Minibinder mutations against a DUF3515 family protein

The target is a DUF3515 family protein from Arsenicicoccus.

Target sequence: MALLAVAVTLWVLRPRPVEVSPAAADGSPACRQAAQRWPDAVAGLERRTDLRGATSAAAWGDPAIIARCGVPALGPSTQQCVQVDGVDWVVGDLSDGQRLTSYGTDPAIEVLVPRTYAPAPLRVSPFAAAAKALPRTGHRCS

Starting binder sequence: QTTYRYSFFFYGREAALAMLRELKRAGRREKRRARAAGRRARFRFRLRQNPEDPDKWKLYLYYTTD

Here is the predicted structure of the unmutated complex.
Amino acid sequence: MALLAVAVTLWVLRPRPVEVSPAAADGSPACRQAAQRWPDAVAGLERRTDLRGATSAAAWGDPAIIARCGVPALGPSTQQCVQVDGVDWVVGDLSDGQRLTSYGTDPAIEVLVPRTYAPAPLRVSPFAAAAKALPRTGHRCS
Amino acid sequence: QTTYRYSFFFYGREAALAMLRELKRAGRREKRRARAAGRRARFRFRLRQNPEDPDKWKLYLYYTTD
């Protein structure tokens, strides 16, 4: 009885790596340049070393903030847009947080921000250096 | 000290006001955290309606910290 309860507890508490599906342009020359500029910390959260699945992505904290470089460029829309540190981001809602995608870059960076770190737009300023390394399309928040 | 500028773009007044409320709550939390760490943090907000498109709203946030 006690050994089984301990075993279940340890199994539930086991470390789980961050699995990230690669974006279409993951590992491209542009995304390799951007990925060299991932911040060491985001929102006071340390960068993780256990990310798997993508080469131009990174993660911070637990639950993880996840950045992927290489998603397709966004077209114009009426979705919420936020500008910080010279970079425009389009905000989309998720069931468990928000997605911010760099607007006006091709390819784009996607940042997934869990709800516990809301409001998500305050968390993306550290990604400005990475986003600025990407080719620009000329689109801007308006 | 450093000042960060945020510009939030909205379609609709209610969306802009909802974000303003969230940012004010987050700003109060950040000021407490900064104070506990011996840092200063200040937040200023401005809300503007687009005079050429009254459905468009812009919220400016100025975040100043050590």
């Amino acid at each position: 009885m006690a050994l089984l309860a301990v075993a279940v507890t340890l199994w539930v508490l086991r470390p789980r790596p961050v699995e990230v599906s690669p974006a279409a342009a993951d590992g491209s020359p542009a995304c390799r340049q951007a990925a060299q500029r991932w911040p060491d910390a985001v929102a006071g959260l340390e960068r993780r070393t256990d990310l798997r699945g993508a080469t131009s992505a990174a993660a911070w904290g637990d639950p993880a903030i996840i950045a992927r470089c290489g998603v397709p460029a966004l077209g114009p829309s009426t979705q919420q847009c936020v500008q910080v540190d010279g970079v425009d981001w389009v905000v989309g809602d998720l069931s468990d947080g928000q997605r911010l995608t760099s607007y006006g870059t091709d390819p784009a960076i996607e940042v997934l921000v869990p709800r516990t770190y809301a409001p998500a737009p305050l968390r993306v300023s550290p990604f400005a250096a990475a986003a600025k390394a990407l080719p620009r399309t000329g689109h801007r928040c308006s | 000290q450093t000042t960060y500028r945020y510009s939030f773009f909205f379609y609709g007044r209610e969306a802009a006001l909802a974000m303003l409320r969230e940012l004010k709550r987050a700003g109060r939390r950040e000021k407490r955290r900064a104070r506990a760490a011996g840092r200063r943090a200040r937040f200023r907000f401005r809300l503007r309606q687009n005079p050429e498109d009254p459905d468009k709203w812009k919220l400016y946030l100025y975040y100043t910290t050590d």

All structures and binding outcomes here are computed predictions rather than measurements.

1. Problem: The baseline, meaning the best design so far, is the starting binder. Determine whether L61M, in its third strand, retains, exceeds or falls short of its predicted binding. Solution: It roughly retains it. Leu61 only grazes target Leu122, whereas the longer methionine packs against it, as binder Phe43 now does too. The added contact brings no clear advantage, so Leu61 stays.

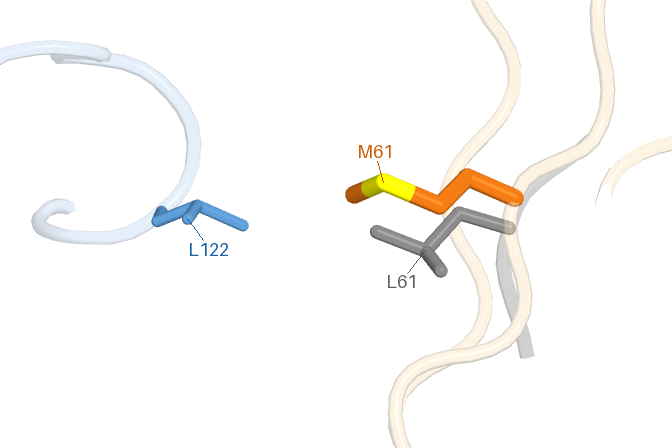
L61M beside target Leu122, with the old side chain gray, the new one orange and the target's residues blue. The close-ups each come from a single predicted structure, whose polar contacts are dashed; the discussion ignores those that don't recur across predictions.

2. Problem: If F9N, in the binder's first strand, were the only difference from the baseline, would predicted binding remain the same? Solution: No, it would decrease. Phe9 forms a backbone hydrogen bond with target Cys81 and packs against target Cys81, Cys141 and Ser142. The variant cannot be placed reliably on the target, perhaps because small, polar asparagine cannot replace the ring's packing.

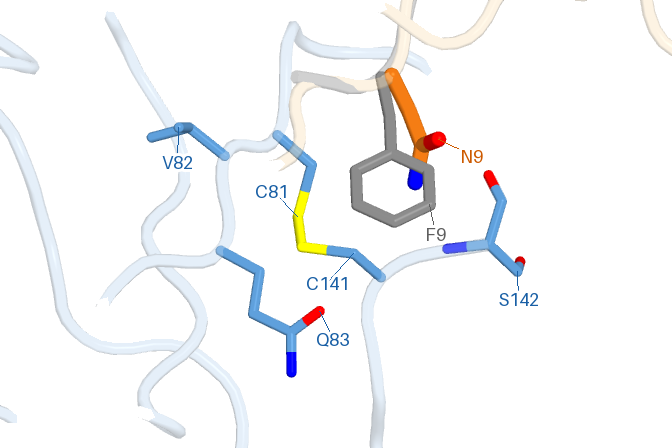
F9N overlaid on the baseline pose, with target Cys81, Cys141 and Ser142.

3. Problem: True or false: L61H is predicted to outperform the baseline in binding the target. Solution: False, it is predicted to underperform. Leu61 lightly touches target Leu122, and the histidine variant has no dependable pose. Since methionine is tolerated, this position may need a nonpolar side chain, possibly for the binder's own fold.

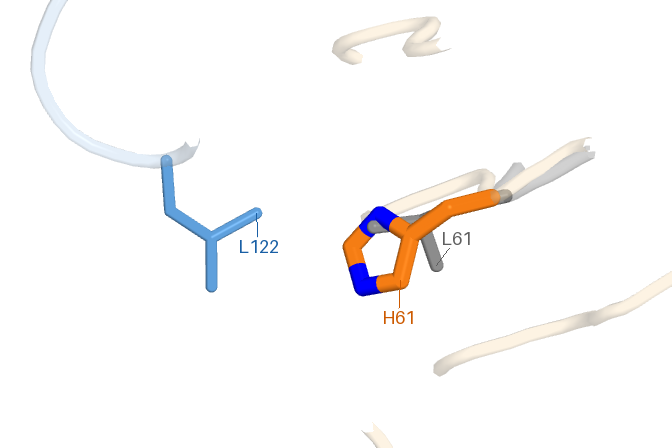
L61H near target Leu122.

4. Problem: Does the F9V variant still hold onto the target as well as the baseline? Solution: No, it is predicted to hold on less well. Its placement is uncertain. Valine is hydrophobic and suits strands, but is probably too short to cover target Cys81, Cys141 and Ser142 as Phe9 does.

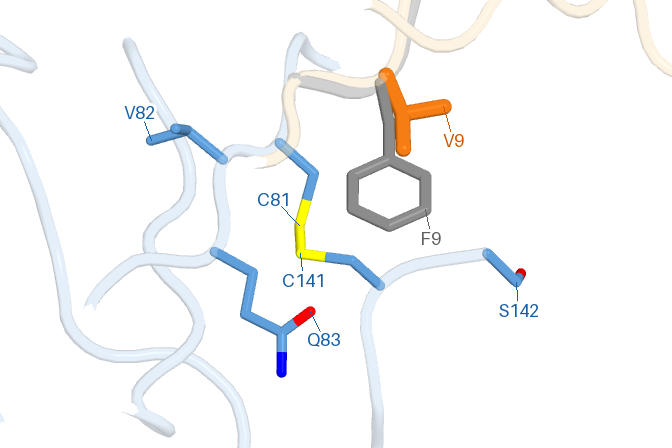
F9V overlaid on the baseline pose, with target Cys81, Cys141 and Ser142.

5. Problem: Determine whether F8M, in the first strand, retains, exceeds or falls short of the baseline's predicted binding. Solution: It falls short. Phe8 rests against target Val82 and Pro121, while the variant has no well-defined pose. A flexible methionine may fit this nonpolar patch less snugly than a broad, rigid ring.

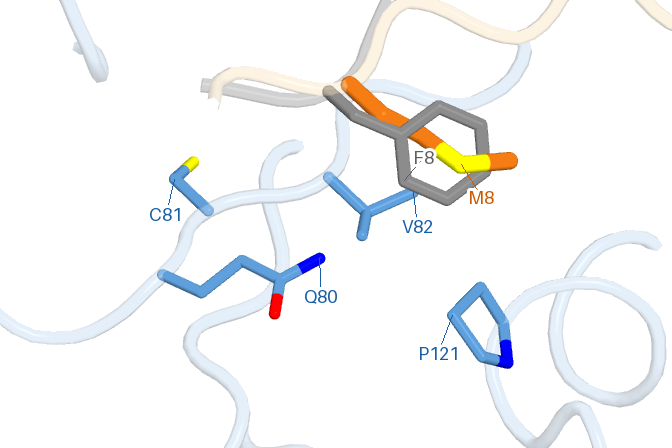
F8M with target Gln80, Cys81, Val82 and Pro121.

6. Problem: If F8K were the only difference from the baseline, would predicted binding remain the same? Solution: No, it would decrease sharply. No reliable complex emerges. Lysine removes the ring that covers target Val82 and Pro121, and burying its charge against those nonpolar residues would likely be costly.

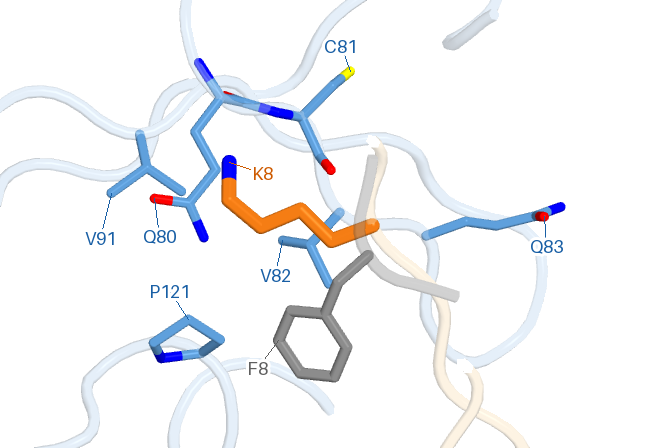
F8K overlaid on the baseline pose, with target residues including Val82, Val91 and Pro121.

7. Problem: True or false: F9I is expected to outperform the baseline in binding. Solution: False, it is expected to underperform. Its position on the target is unresolved. Isoleucine is larger than valine, yet apparently still cannot stand in for phenylalanine against target Cys81, Cys141 and Ser142, suggesting that hydrophobicity alone is insufficient.

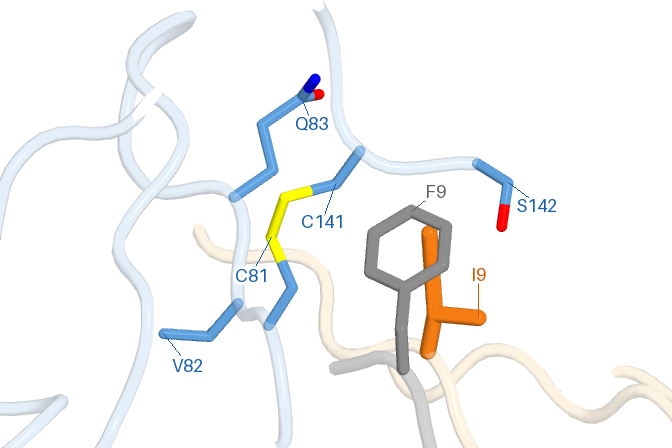
F9I with target Cys81, Val82, Gln83, Cys141 and Ser142.

8. Problem: With F10L in its first strand, does the binder still hold onto the target as well as before? Solution: Yes, and it is predicted to hold on better. Phe10 packs against target Gln80, which leucine only brushes. The reduced contact does not explain the gain, though it suggests that this ring is dispensable. F10L joins the baseline.

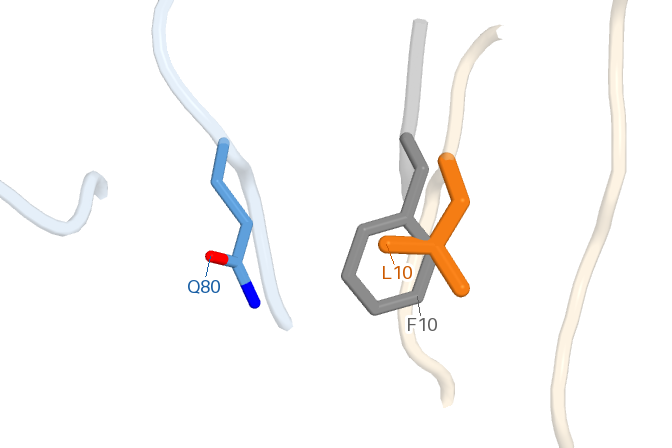
F10L beside target Gln80.

9. Problem: Determine whether adding Y63I, in the third strand, retains, exceeds or falls short of the predicted binding of the F10L baseline. Solution: It exceeds it by a wide margin. Tyr63 has no consistent contact with the target, whereas isoleucine just reaches target Leu122. So light a touch hardly accounts for the gain; a nonpolar, strand-favoring residue may also steady the binder's sheet. Y63I is carried forward.

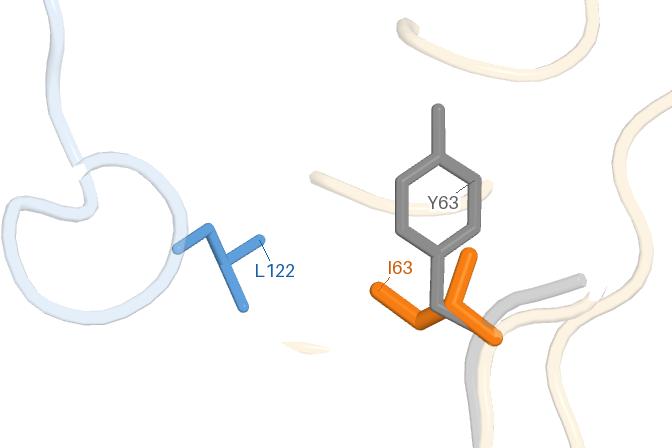
Y63I near target Leu122.

10. Problem: If F9V were the only difference from the F10L/Y63I baseline, would predicted binding remain the same? Solution: No, it would decrease greatly. Phe9 still bonds to the backbone of target Cys81 and covers that residue, Cys141 and Ser142, while the valine variant cannot be positioned with confidence. The gains elsewhere do not appear to free the binder from needing this ring.

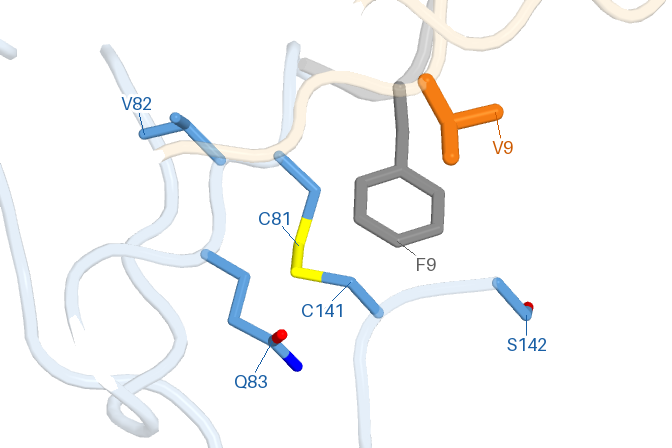
F9V overlaid on the F10L/Y63I pose, with target Cys81, Cys141 and Ser142.

11. Problem: True or false: Y4H, early in the first strand, is predicted to outperform the baseline in binding. Solution: True, it is predicted to outperform it. Tyr4 packs against target Ser125. Histidine keeps that contact and adds both packing and a hydrogen bond with target Asp85. Its compact ring can donate a hydrogen bond to a carboxylate, which plausibly explains the gain. The baseline becomes Y4H/F10L/Y63I.

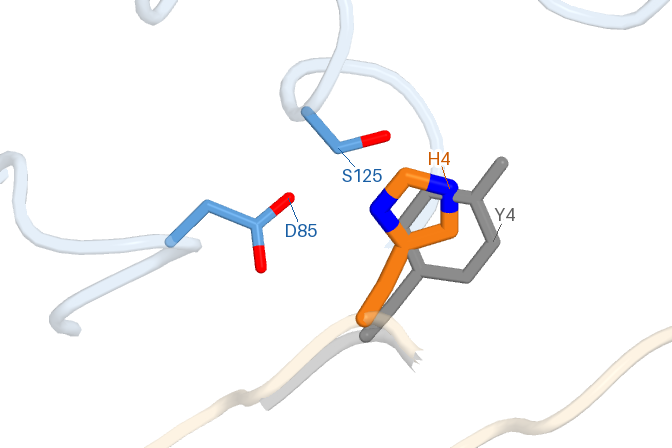
Y4H with target Asp85 and Ser125.

12. Problem: With F9V added to Y4H/F10L/Y63I, does the binder still hold on as well as before? Solution: No, its predicted hold is weaker. Valine preserves the backbone pairing with target Cys81, but loses the packing on target Cys81, Cys141 and Ser142, along with a hydrogen bond that Phe9's backbone now makes to target Gln80. Binder Lys56 gains a hydrogen bond to the backbone of target Ser142, apparently too little to compensate.

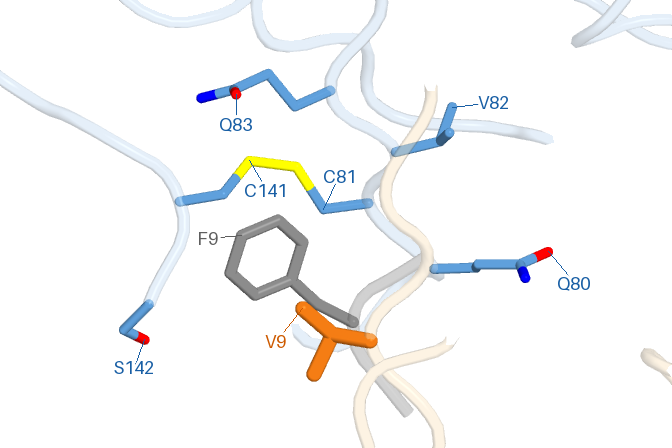
F9V with target residues including Gln80, Cys81, Cys141 and Ser142.

13. Problem: Determine whether F8L retains, exceeds or falls short of the baseline's predicted binding. Solution: It falls far short. Leucine keeps the contact with target Val82 but loses target Pro121. Together with the methionine and lysine results, this suggests that binder position 8 needs a nonpolar surface broad enough to span both.

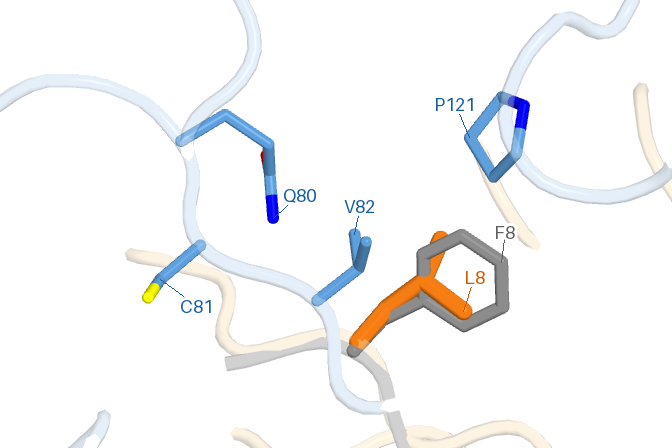
F8L with target Gln80, Cys81, Val82 and Pro121.

14. Problem: If S7I, in the first strand, were the only difference from the baseline, would predicted binding remain the same? Solution: Yes, about the same. Both residues pair with target Gln83 through the backbone, and isoleucine also packs against it. Binder Arg5 gains a hydrogen bond to that glutamine, and binder Tyr6 meets target Pro121. These additions yield no clear benefit, so Ser7 stays.

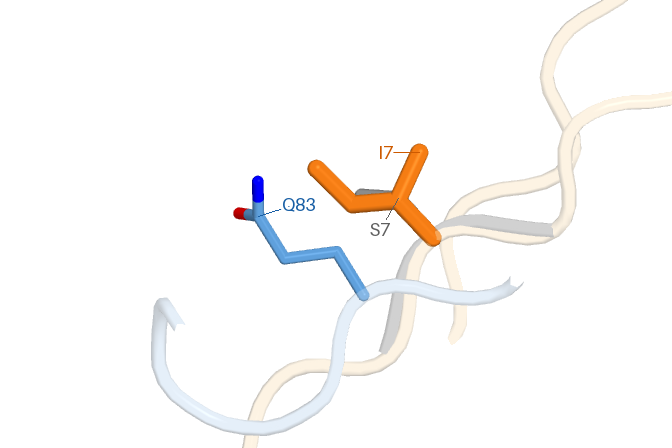
S7I beside target Gln83.

15. Problem: True or false: E30D, in the binder's helix, is predicted to outperform the baseline in binding. Solution: False, the two are predicted to roughly tie. Glutamate and the shorter aspartate each form a salt bridge with target Arg123, so charge may matter more than length. Binder Tyr6 and Leu23 gain packing on target Pro121 and Leu122, respectively, without evident effect. Glu30 stays.

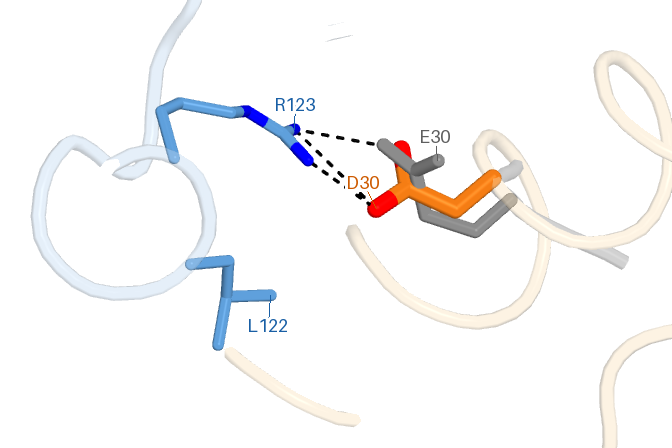
E30D with target Leu122 and Arg123.

16. Problem: Does the S7T variant still hold onto the target as well as the baseline? Solution: Yes, about as well in the prediction. Threonine keeps serine's backbone hydrogen bond with target Gln83. As with isoleucine, the side chain probably matters little because the main chain supplies the bond. The baseline is unchanged.

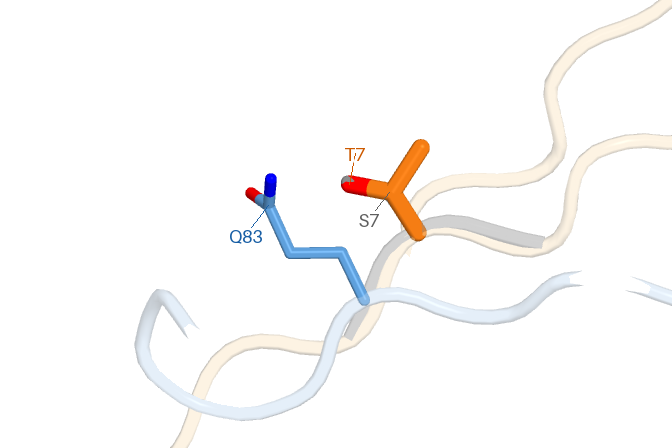
S7T beside target Gln83.

The best design overall is Y4H/F10L/Y63I, which is predicted to bind far better than the starting binder and has a confidently modelled interface.

Final binder sequence: QTTHRYSFFLYGREAALAMLRELKRAGRREKRRARAAGRRARFRFRLRQNPEDPDKWKLYLYITTD

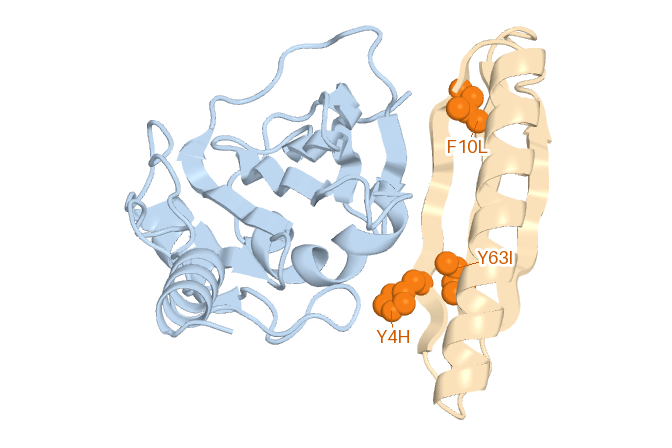
The whole final complex, with the target pale blue, the binder pale orange and the side chains of Y4H/F10L/Y63I as orange spheres.

The predictions favor a binder whose first strand pairs with the target, with backbone hydrogen bonds from binder Arg5, Ser7 and Phe9 to target Asp85, Gln83 and Cys81, respectively. Two binder rings appear to anchor this strand: Phe8 across target Val82 and Pro121, and Phe9 across target Cys81, Cys141 and Ser142. Binder Tyr6 packs on target Val84 and Leu122, though alternatives to it are untested. Histidine is preferred to tyrosine at binder position 4, beside target Asp85, while position 7 accepts serine, threonine or isoleucine.

Elsewhere on the binder, the predictions favor leucine at position 10 and especially isoleucine at 63, which packs on target Leu122 in the final complex, over the original aromatic residues. Position 61 takes leucine or methionine, and either acidic residue serves at 30, opposite target Arg123. They disfavor histidine at 61 and every replacement tried for Phe8 or Phe9, whether charged, polar or nonpolar.